Editing a nanobody against a Shewanella DUF4144 protein

The surface this nanobody covers is built from strands, helices and short loops of a DUF4144 domain-containing protein from Shewanella, and it mixes hydrophobic side chains with histidines and acidic groups. All structures and effects here come from computation, with nothing measured by experiment.

Target: MDNVHWPAIVQLHLHDELIYINTPQAWQDFLITDAIHLVTEDLLIDSSGQSYSFCQQANQHSLTPSGKLTVSQFIPVVQQFAQLQGHCCSSKLMFTSFEQGFAIIDQLD

Starting nanobody: EVQLVESGGGLVQAGESLRLSCAASGSNVSRRLVGWYRQPPGKQREGVAAIFISGSTTYAESVKGRFAISKANAKNTVYLQMNSLRPEDTAVYYCKVFGVKDFYWGQGTQVTVSS

Computed backbone of the complex, before any changes:
Amino acid sequence: MDNVHWPAIVQLHLHDELIYINTPQAWQDFLITDAIHLVTEDLLIDSSGQSYSFCQQANQHSLTPSGKLTVSQFIPVVQQFAQLQGHCCSSKLMFTSFEQGFAIIDQLD
Amino acid sequence: EVQLVESGGGLVQAGESLRLSCAASGSNVSRRLVGWYRQPPGKQREGVAAIFISGSTTYAESVKGRFAISKANAKNTVYLQMNSLRPEDTAVYYCKVFGVKDFYWGQGTQVTVSS
């Protein structure tokens, strides 16, 4: 199922990095140039809280549903994203929906 | 506004070295994932190397052991040291900064390796 809700966040497991992907086109562009950075432990977390793992087969990258986060599990992800961007009060970021969490990310610049 | 200027490209003989520079303005490279990419003639752009916020690095298999990515945070500049160059390394080289919501690309610098 290629019903990913955009925007989404790529969580790079080994590097403690989070990458914001705004659109399906930005995702395709990312795969063309940056798939070399992806490992099987990395996740894509979409706007609905659905997580996906990556599978490379026959030079194609596909997304396989790997679980669904609760909002309480997503809060620390957004806090980490803010901290990486240099936001000083990231541990105080709280929200009650995925839409609110992604809106916070969108405002971080 | 984020701007990236690559420099250091040129024509070299196989086996020689070049050092590419990516000078950034409008974005702080110490707080961003930065990568080097290349587009060989007639091919699509491909990833070469990346340096993460933590300082860890990744490389394409074709360049591992020959190329090294680094950054100088005080100069807001990212480097690609290219050693033992081969004709197949001929390409336009680009740097890319991963911003908060957008990716930013430089204009590119030509590297040509003659045999």

Numbering runs sequentially along each chain, not by an antibody scheme. Each trial edits the template, the best nanobody so far.

Q: In CDR1, Arg31 rests against target Gln85. In CDR2, Phe52 lies against target Leu12, His15, Glu17 and His37. What do Arg31→Met and Phe52→Leu do to target engagement?

A: Probably much weaker engagement. No reliable complex emerges, so neither new contacts nor blame can be assigned. The template stays.

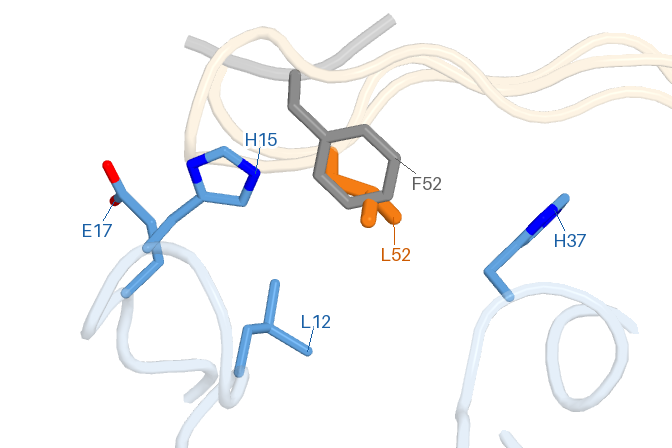
Phe52→Leu beside target Leu12, His15, Glu17 and His37, with the old side chain gray, the new one orange and target residues blue. Only one of the repeated predictions is pictured each time, with dashes for its possible hydrogen bonds; only those that persist from model to model count as bonds in the text.

Q: Ser54 in CDR2 only grazes target Glu17. Does Ser54→Arg reduce predicted affinity?

A: No, predicted affinity increases, and this becomes the template. Arginine lies against target Asp16 and forms a salt bridge with it. A long, positive side chain likely suits this acidic strand.

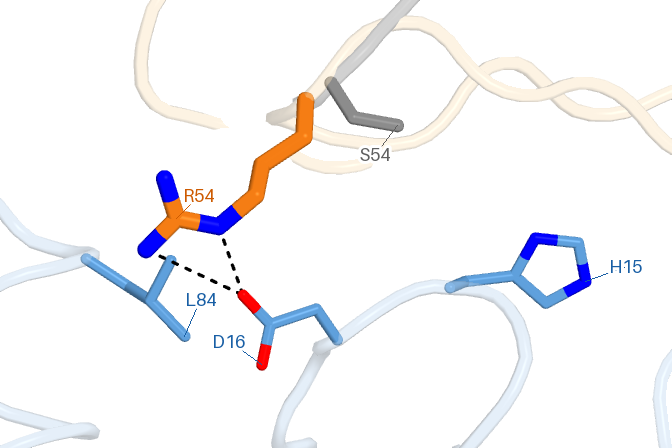
Ser54→Arg with target His15, Asp16 and Leu84.

Q: Thr58 in CDR2 touches target His15 and hydrogen-bonds to His37, while Gly99 in CDR3 has no lasting contact. Is binding diminished in the Thr58→Ser, Gly99→Asn variant?

A: No; it is predicted to be enhanced, and both edits carry forward. Serine keeps the hydrogen bond and settles against target His37, and Arg54 now reaches target Leu84. Asn99 makes no lasting contact either. The fit may be closer, but neither edit can be credited alone.

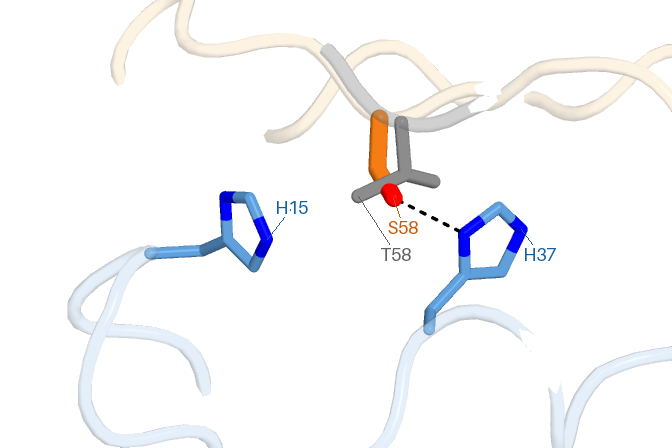
Thr58→Ser with target His15 and His37.

Q: In CDR2, Ser56 hydrogen-bonds to target His15, and Tyr59 brushes His37. Might the Ser56→Gln, Tyr59→Phe variant bind more poorly?

A: No; binding should be similar, and the template stays. Glutamine trades the hydrogen bond for packing on target His15, and phenylalanine remains peripheral. Neither original hydroxyl appears essential.

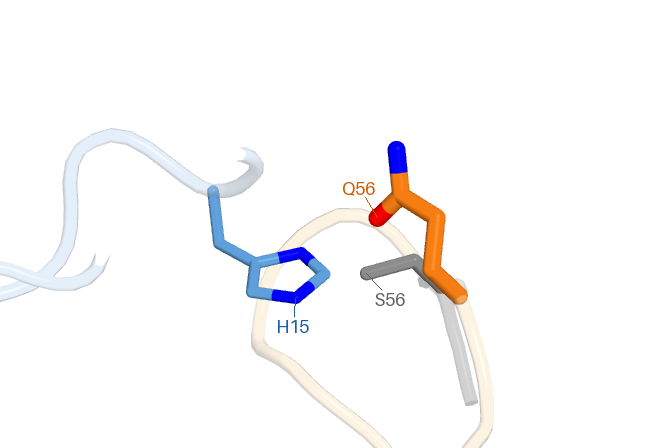
Ser56→Gln with target His15.

Q: Phe52 covers target Leu12, His15, Glu17 and His37, with Tyr59 at the edge of His37. Rate Phe52→Ser with Tyr59→Arg: helps, hurts, or neutral?

A: Hurts badly, by prediction. Ser52 reaches only target His15 and Glu17, and Arg59 finds no steady partner. Losing the ring plausibly leaves a hollow, though the arginine may share the blame.

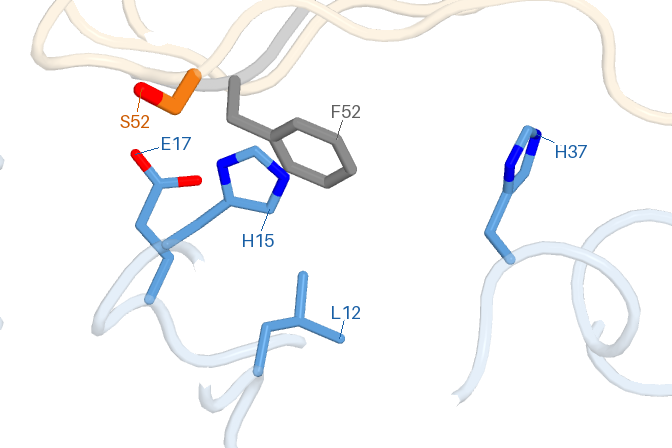
Phe52→Ser with target Leu12, His15, Glu17 and His37.

Q: Arg54 pairs with target Asp16 and touches Leu84. Val100 in CDR3 sits against target Phe81, Gln85, Leu108 and Asp109. Would you expect Arg54→Asp with Val100→Thr to loosen the hold?

A: Yes, the modelled hold loosens. Asp54 hydrogen-bonds to target His15 but brings negative charge near Glu17. Thr100 shifts to target Ile105 and hydrogen-bonds to Asp109. Repulsion and lost hydrophobic contact could both contribute.

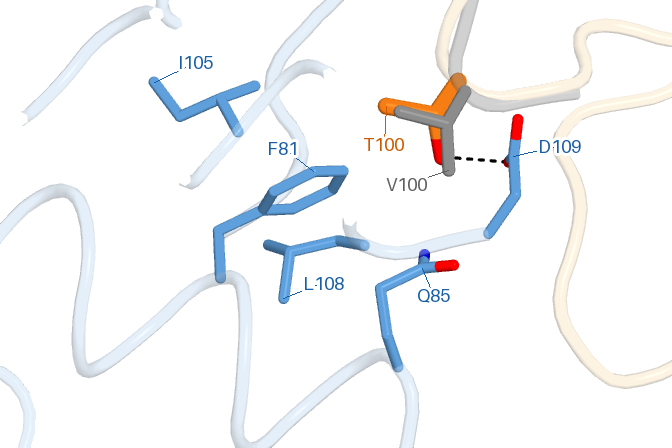
Val100→Thr with target Phe81, Gln85, Ile105, Leu108 and Asp109.

Q: Target His15 meets both the Phe52 ring and a hydrogen bond from Ser56. Predict the consequence of Phe52→Ser with Ser56→Leu.

A: Probably much weaker engagement. Ser52 touches target His15 and hydrogen-bonds to Glu17, while Leu56 lies against target Leu14 and His15. These contacts apparently cannot replace the ring's reach to target Leu12 and His37.

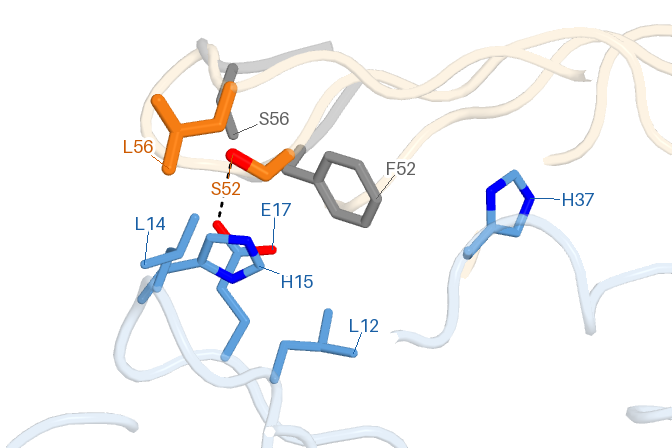
Phe52→Ser and Ser56→Leu with target Leu12, Leu14, His15, Glu17 and His37.

Q: Ile53 in CDR2 contacts target Glu17 and Leu84, its backbone hydrogen-bonding to Glu17. Arg54 pairs with target Asp16. Does Ile53→Val with Arg54→Asn reduce affinity?

A: No, predicted affinity is about steady, and the template stays. Valine preserves isoleucine's contacts, and asparagine hydrogen-bonds to the backbone of target His15. The salt bridge thus seems replaceable by a neutral polar contact, at least alongside Val53.

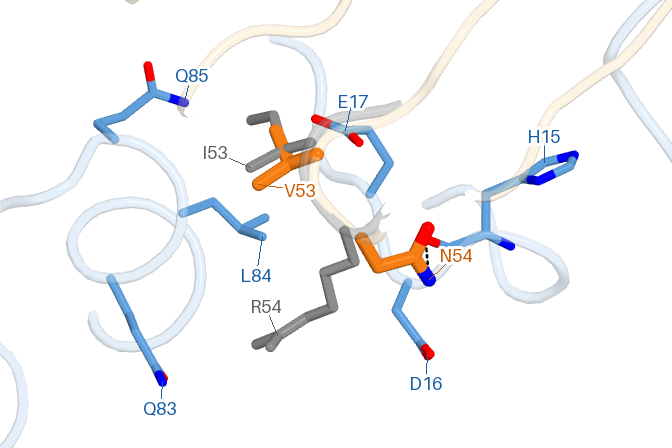
Ile53→Val and Arg54→Asn with target His15, Asp16, Glu17 and Leu84.

Q: Arg54 spans target Asp16 and Leu84. Is binding diminished by Arg54→Glu alone?

A: Yes, computed binding is diminished. Glutamate lies against target His15 and hydrogen-bonds to it, but sits near Glu17. Both acids tried here fare worse while neutral asparagine is tolerated, which points to charge repulsion.

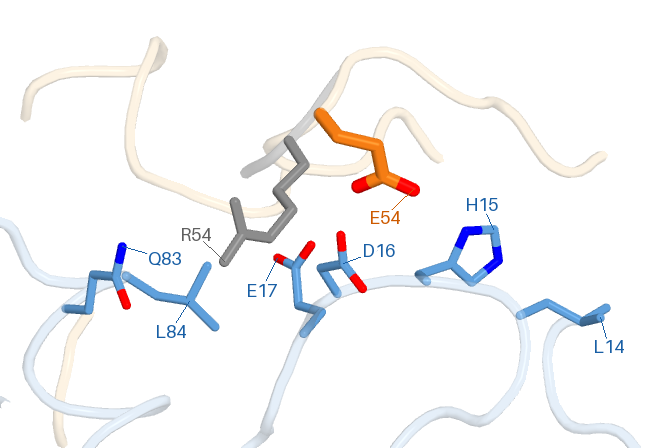
Arg54→Glu with target His15, Asp16, Glu17 and Leu84.

Q: Leu33 in CDR1 rests on target Ile19, and Ala50 in CDR2 on His37. Might the Leu33→Phe, Ala50→Tyr variant bind more poorly?

A: Yes, far poorer binding is expected. Phe33 adds contact with target Leu12, and Tyr50 hydrogen-bonds to target Asp34, but framework Gly47 loses its backbone hydrogen bond to target Thr33. The added bulk may push the surfaces apart.

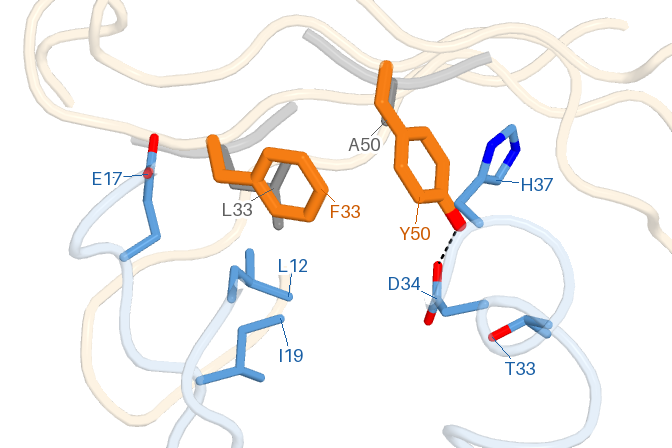
Leu33→Phe and Ala50→Tyr with target Leu12, Ile19, Thr33, Asp34 and His37.

Q: Arg31 touches target Gln85 and Gly86, and Phe98 in CDR3 covers target Ile19 and Phe30. Do Arg31→Leu and Phe98→Lys help, hurt, or do neither?

A: They are predicted to hurt greatly. Leu31 has no stable contact. Lys98 keeps target Ile19 and hydrogen-bonds to the Tyr20 backbone, but leaves Phe30. A charge probably suits this hydrophobic patch poorly, although the edits are not separated.

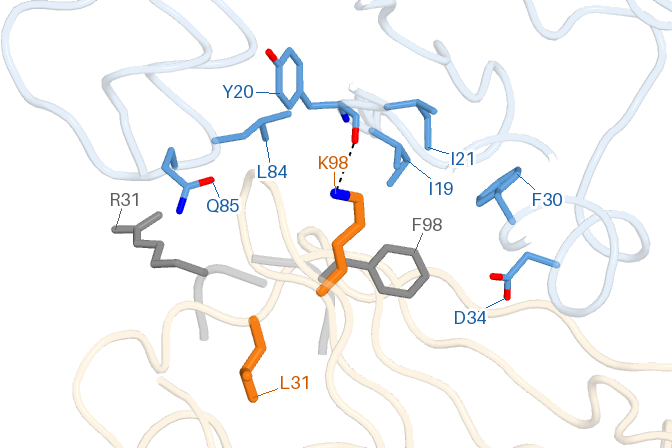
Phe98→Lys and Arg31→Leu with target Ile19, Tyr20, Phe30 and Gln85.

Q: Phe52 lies between target Leu12, His15, Glu17 and His37. Would you expect Phe52→Asn alone to loosen the hold?

A: Yes, the predicted hold loosens sharply, with no trustworthy complex. This single edit implicates position 52 directly: a small amide presumably cannot replace a broad nonpolar ring.

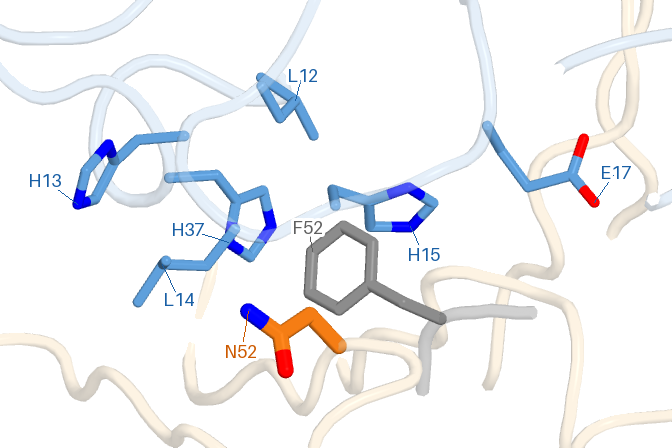
Phe52→Asn with target Leu12, His15, Glu17 and His37.

Q: Arg31 contacts target Gln85 and Gly86. Lys101 in CDR3 lies along target Tyr20 and forms a salt bridge with Asp106. What follows from Arg31→Lys with Lys101→Arg?

A: Probably little change in engagement, so the template stays. Lys31 only skims target Leu84 and Gln85. Arg101 keeps the salt bridge, and its backbone hydrogen-bonds to target Asn22 and Asp109. Either positive residue seems to serve at 101.

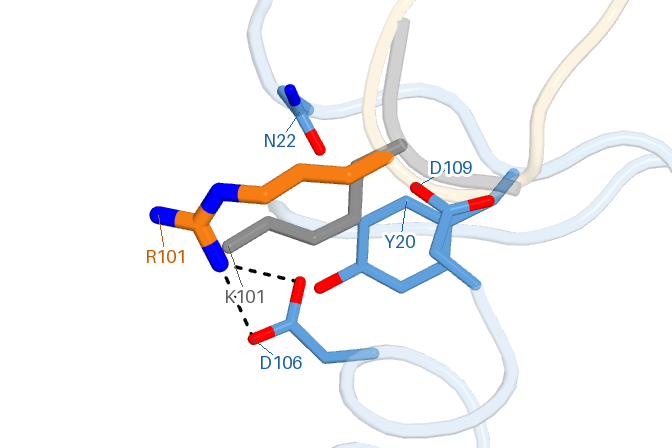
Lys101→Arg with target Tyr20, Asn22, Asp106 and Asp109.

Q: Thr57 in CDR2 grazes target His15, and Lys96 in CDR3 forms a salt bridge with target Asp34. Does Thr57→Ser with Lys96→Arg reduce affinity?

A: Yes, predicted affinity falls steeply. Ser57 has no consistent contact, and Arg96 merely brushes target Thr33 and Asp34. The lost salt bridge is the likelier cause, suggesting that shape matters here as well as charge.

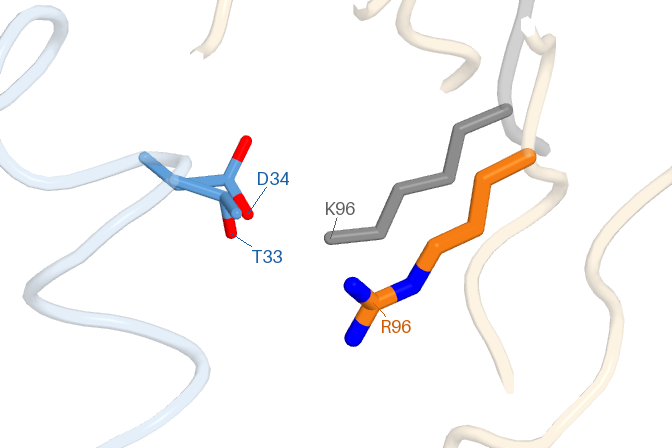
Lys96→Arg with target Thr33 and Asp34.

Q: Phe52 touches target Leu12, His15, Glu17 and His37. Is binding diminished in the Phe52→Tyr variant?

A: Yes, modelled binding is diminished. Tyrosine keeps these contacts and hydrogen-bonds to target His37, but Ser58 loses its own bond to that histidine, and Ala50 loses contact with it. The hydroxyl may displace useful neighbors.

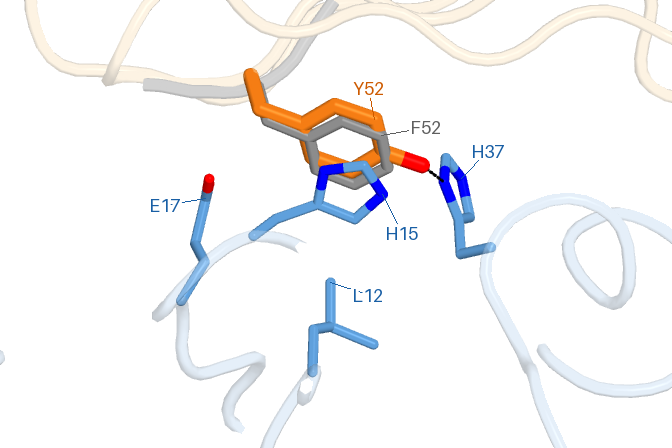
Phe52→Tyr with target Leu12, His15, Glu17 and His37.

Q: Ala50 meets target His37, and Ile53 meets Glu17 and Leu84. Might the Ala50→His, Ile53→Asn variant bind more poorly?

A: Yes, poorer binding is expected. His50 hydrogen-bonds to target Asp34 and His37, and Asn53 to the backbone of target Leu84. As with Tyr50, however, Gly47 loses its bond to target Thr33, hinting that position 50 has little room.

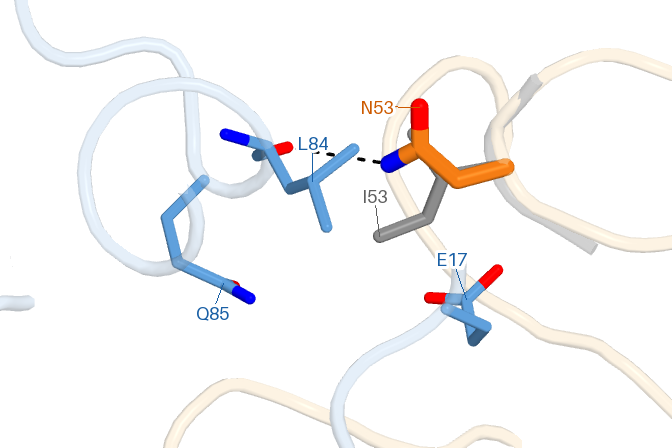
Ile53→Asn with target Glu17, Leu84 and Gln85.

Q: Phe52 and Ile53 share target Glu17, with Phe52 also reaching Leu12 and both histidines, and Ile53 reaching Leu84. How does Phe52→Tyr with Ile53→His rate?

A: It hurts, by prediction. Tyr52 hydrogen-bonds to target His37 but leaves Leu12. His53 adds contact with target Asp16 and another hydrogen bond to Glu17. Tyrosine alone already fares worse, so histidine's own effect is unclear.

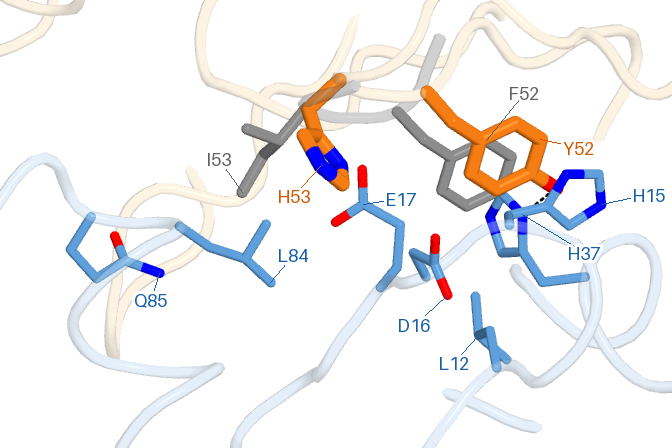
Phe52→Tyr and Ile53→His with target Leu12, Asp16, Glu17, His37 and Leu84.

Q: In CDR1, Arg32 hydrogen-bonds to target Gln85, and Leu33 rests on target Ile19. Would you expect Arg32→Lys with Leu33→Ile to loosen the hold?

A: No, the predicted hold tightens, and both edits enter the template. Lys32 keeps the hydrogen bond and adds a salt bridge with target Asp109, while Ile33 stays on target Ile19. The bridge may help, but Arg32 makes it in some variants that do not improve, so the explanation is incomplete.

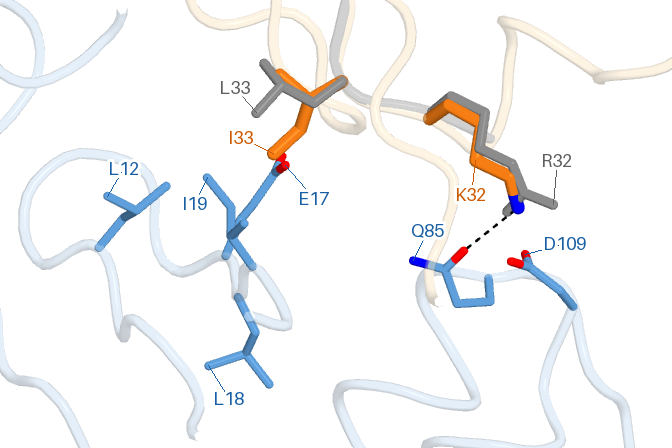
Arg32→Lys and Leu33→Ile with target Ile19, Gln85 and Asp109.

Q: In this template, Phe52 contacts target Leu12, His15 and Glu17. Predict the consequence of Phe52→Asn here.

A: Probably much weaker engagement, again without a credible complex. The CDR1 edits apparently cannot compensate for the ring, and the template stays.

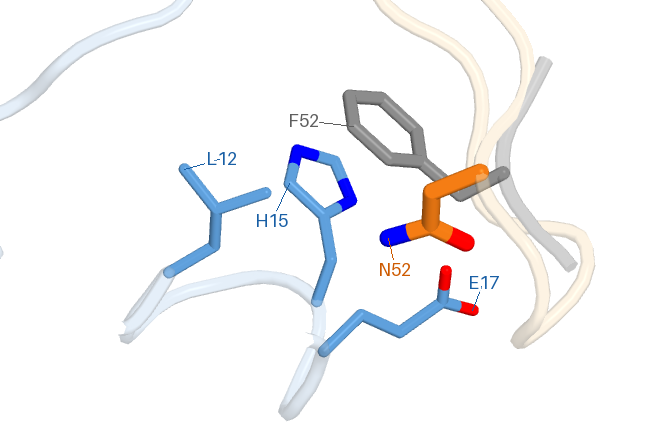
Phe52→Asn laid onto the template's pose, with target Leu12, His15 and Glu17.

The best design carries Arg32→Lys, Leu33→Ile, Ser54→Arg, Thr58→Ser and Gly99→Asn. It is predicted to bind far better than the starting nanobody, with a confidently modelled interface.

Final nanobody: EVQLVESGGGLVQAGESLRLSCAASGSNVSRKIVGWYRQPPGKQREGVAAIFIRGSTSYAESVKGRFAISKANAKNTVYLQMNSLRPEDTAVYYCKVFNVKDFYWGQGTQVTVSS

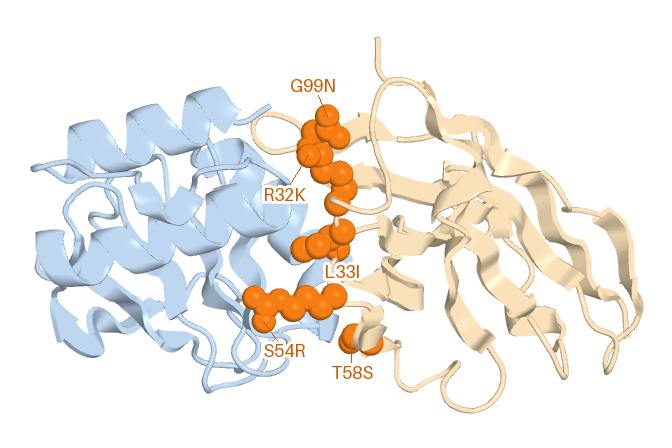
The final complex, with the target pale blue, the nanobody pale orange and side chains that differ from the start as orange spheres.

What does this target want? The predictions favor phenylalanine at binder position 52, against target Leu12, His15 and Glu17; even tyrosine falls short. They favor hydrophobic cover for target Ile19 and Phe30, supplied between them by Ile33, Phe98 and Phe103, with isoleucine or valine at 53 beside target Leu84. Around these, the favored design matches the target's acids with positive side chains: Lys96 to Asp34, Arg54 to Asp16, Lys32 to Asp109, and Lys101 to Asp106. Small residues at 50 and 58 suit the space around target His37.

The predictions argue against acids at 54 and, less directly because the edits came in pairs, against bulk at 50, charge at 98 and arginine at 96. They give little reward for new hydrogen bonds that come at the expense of existing fit.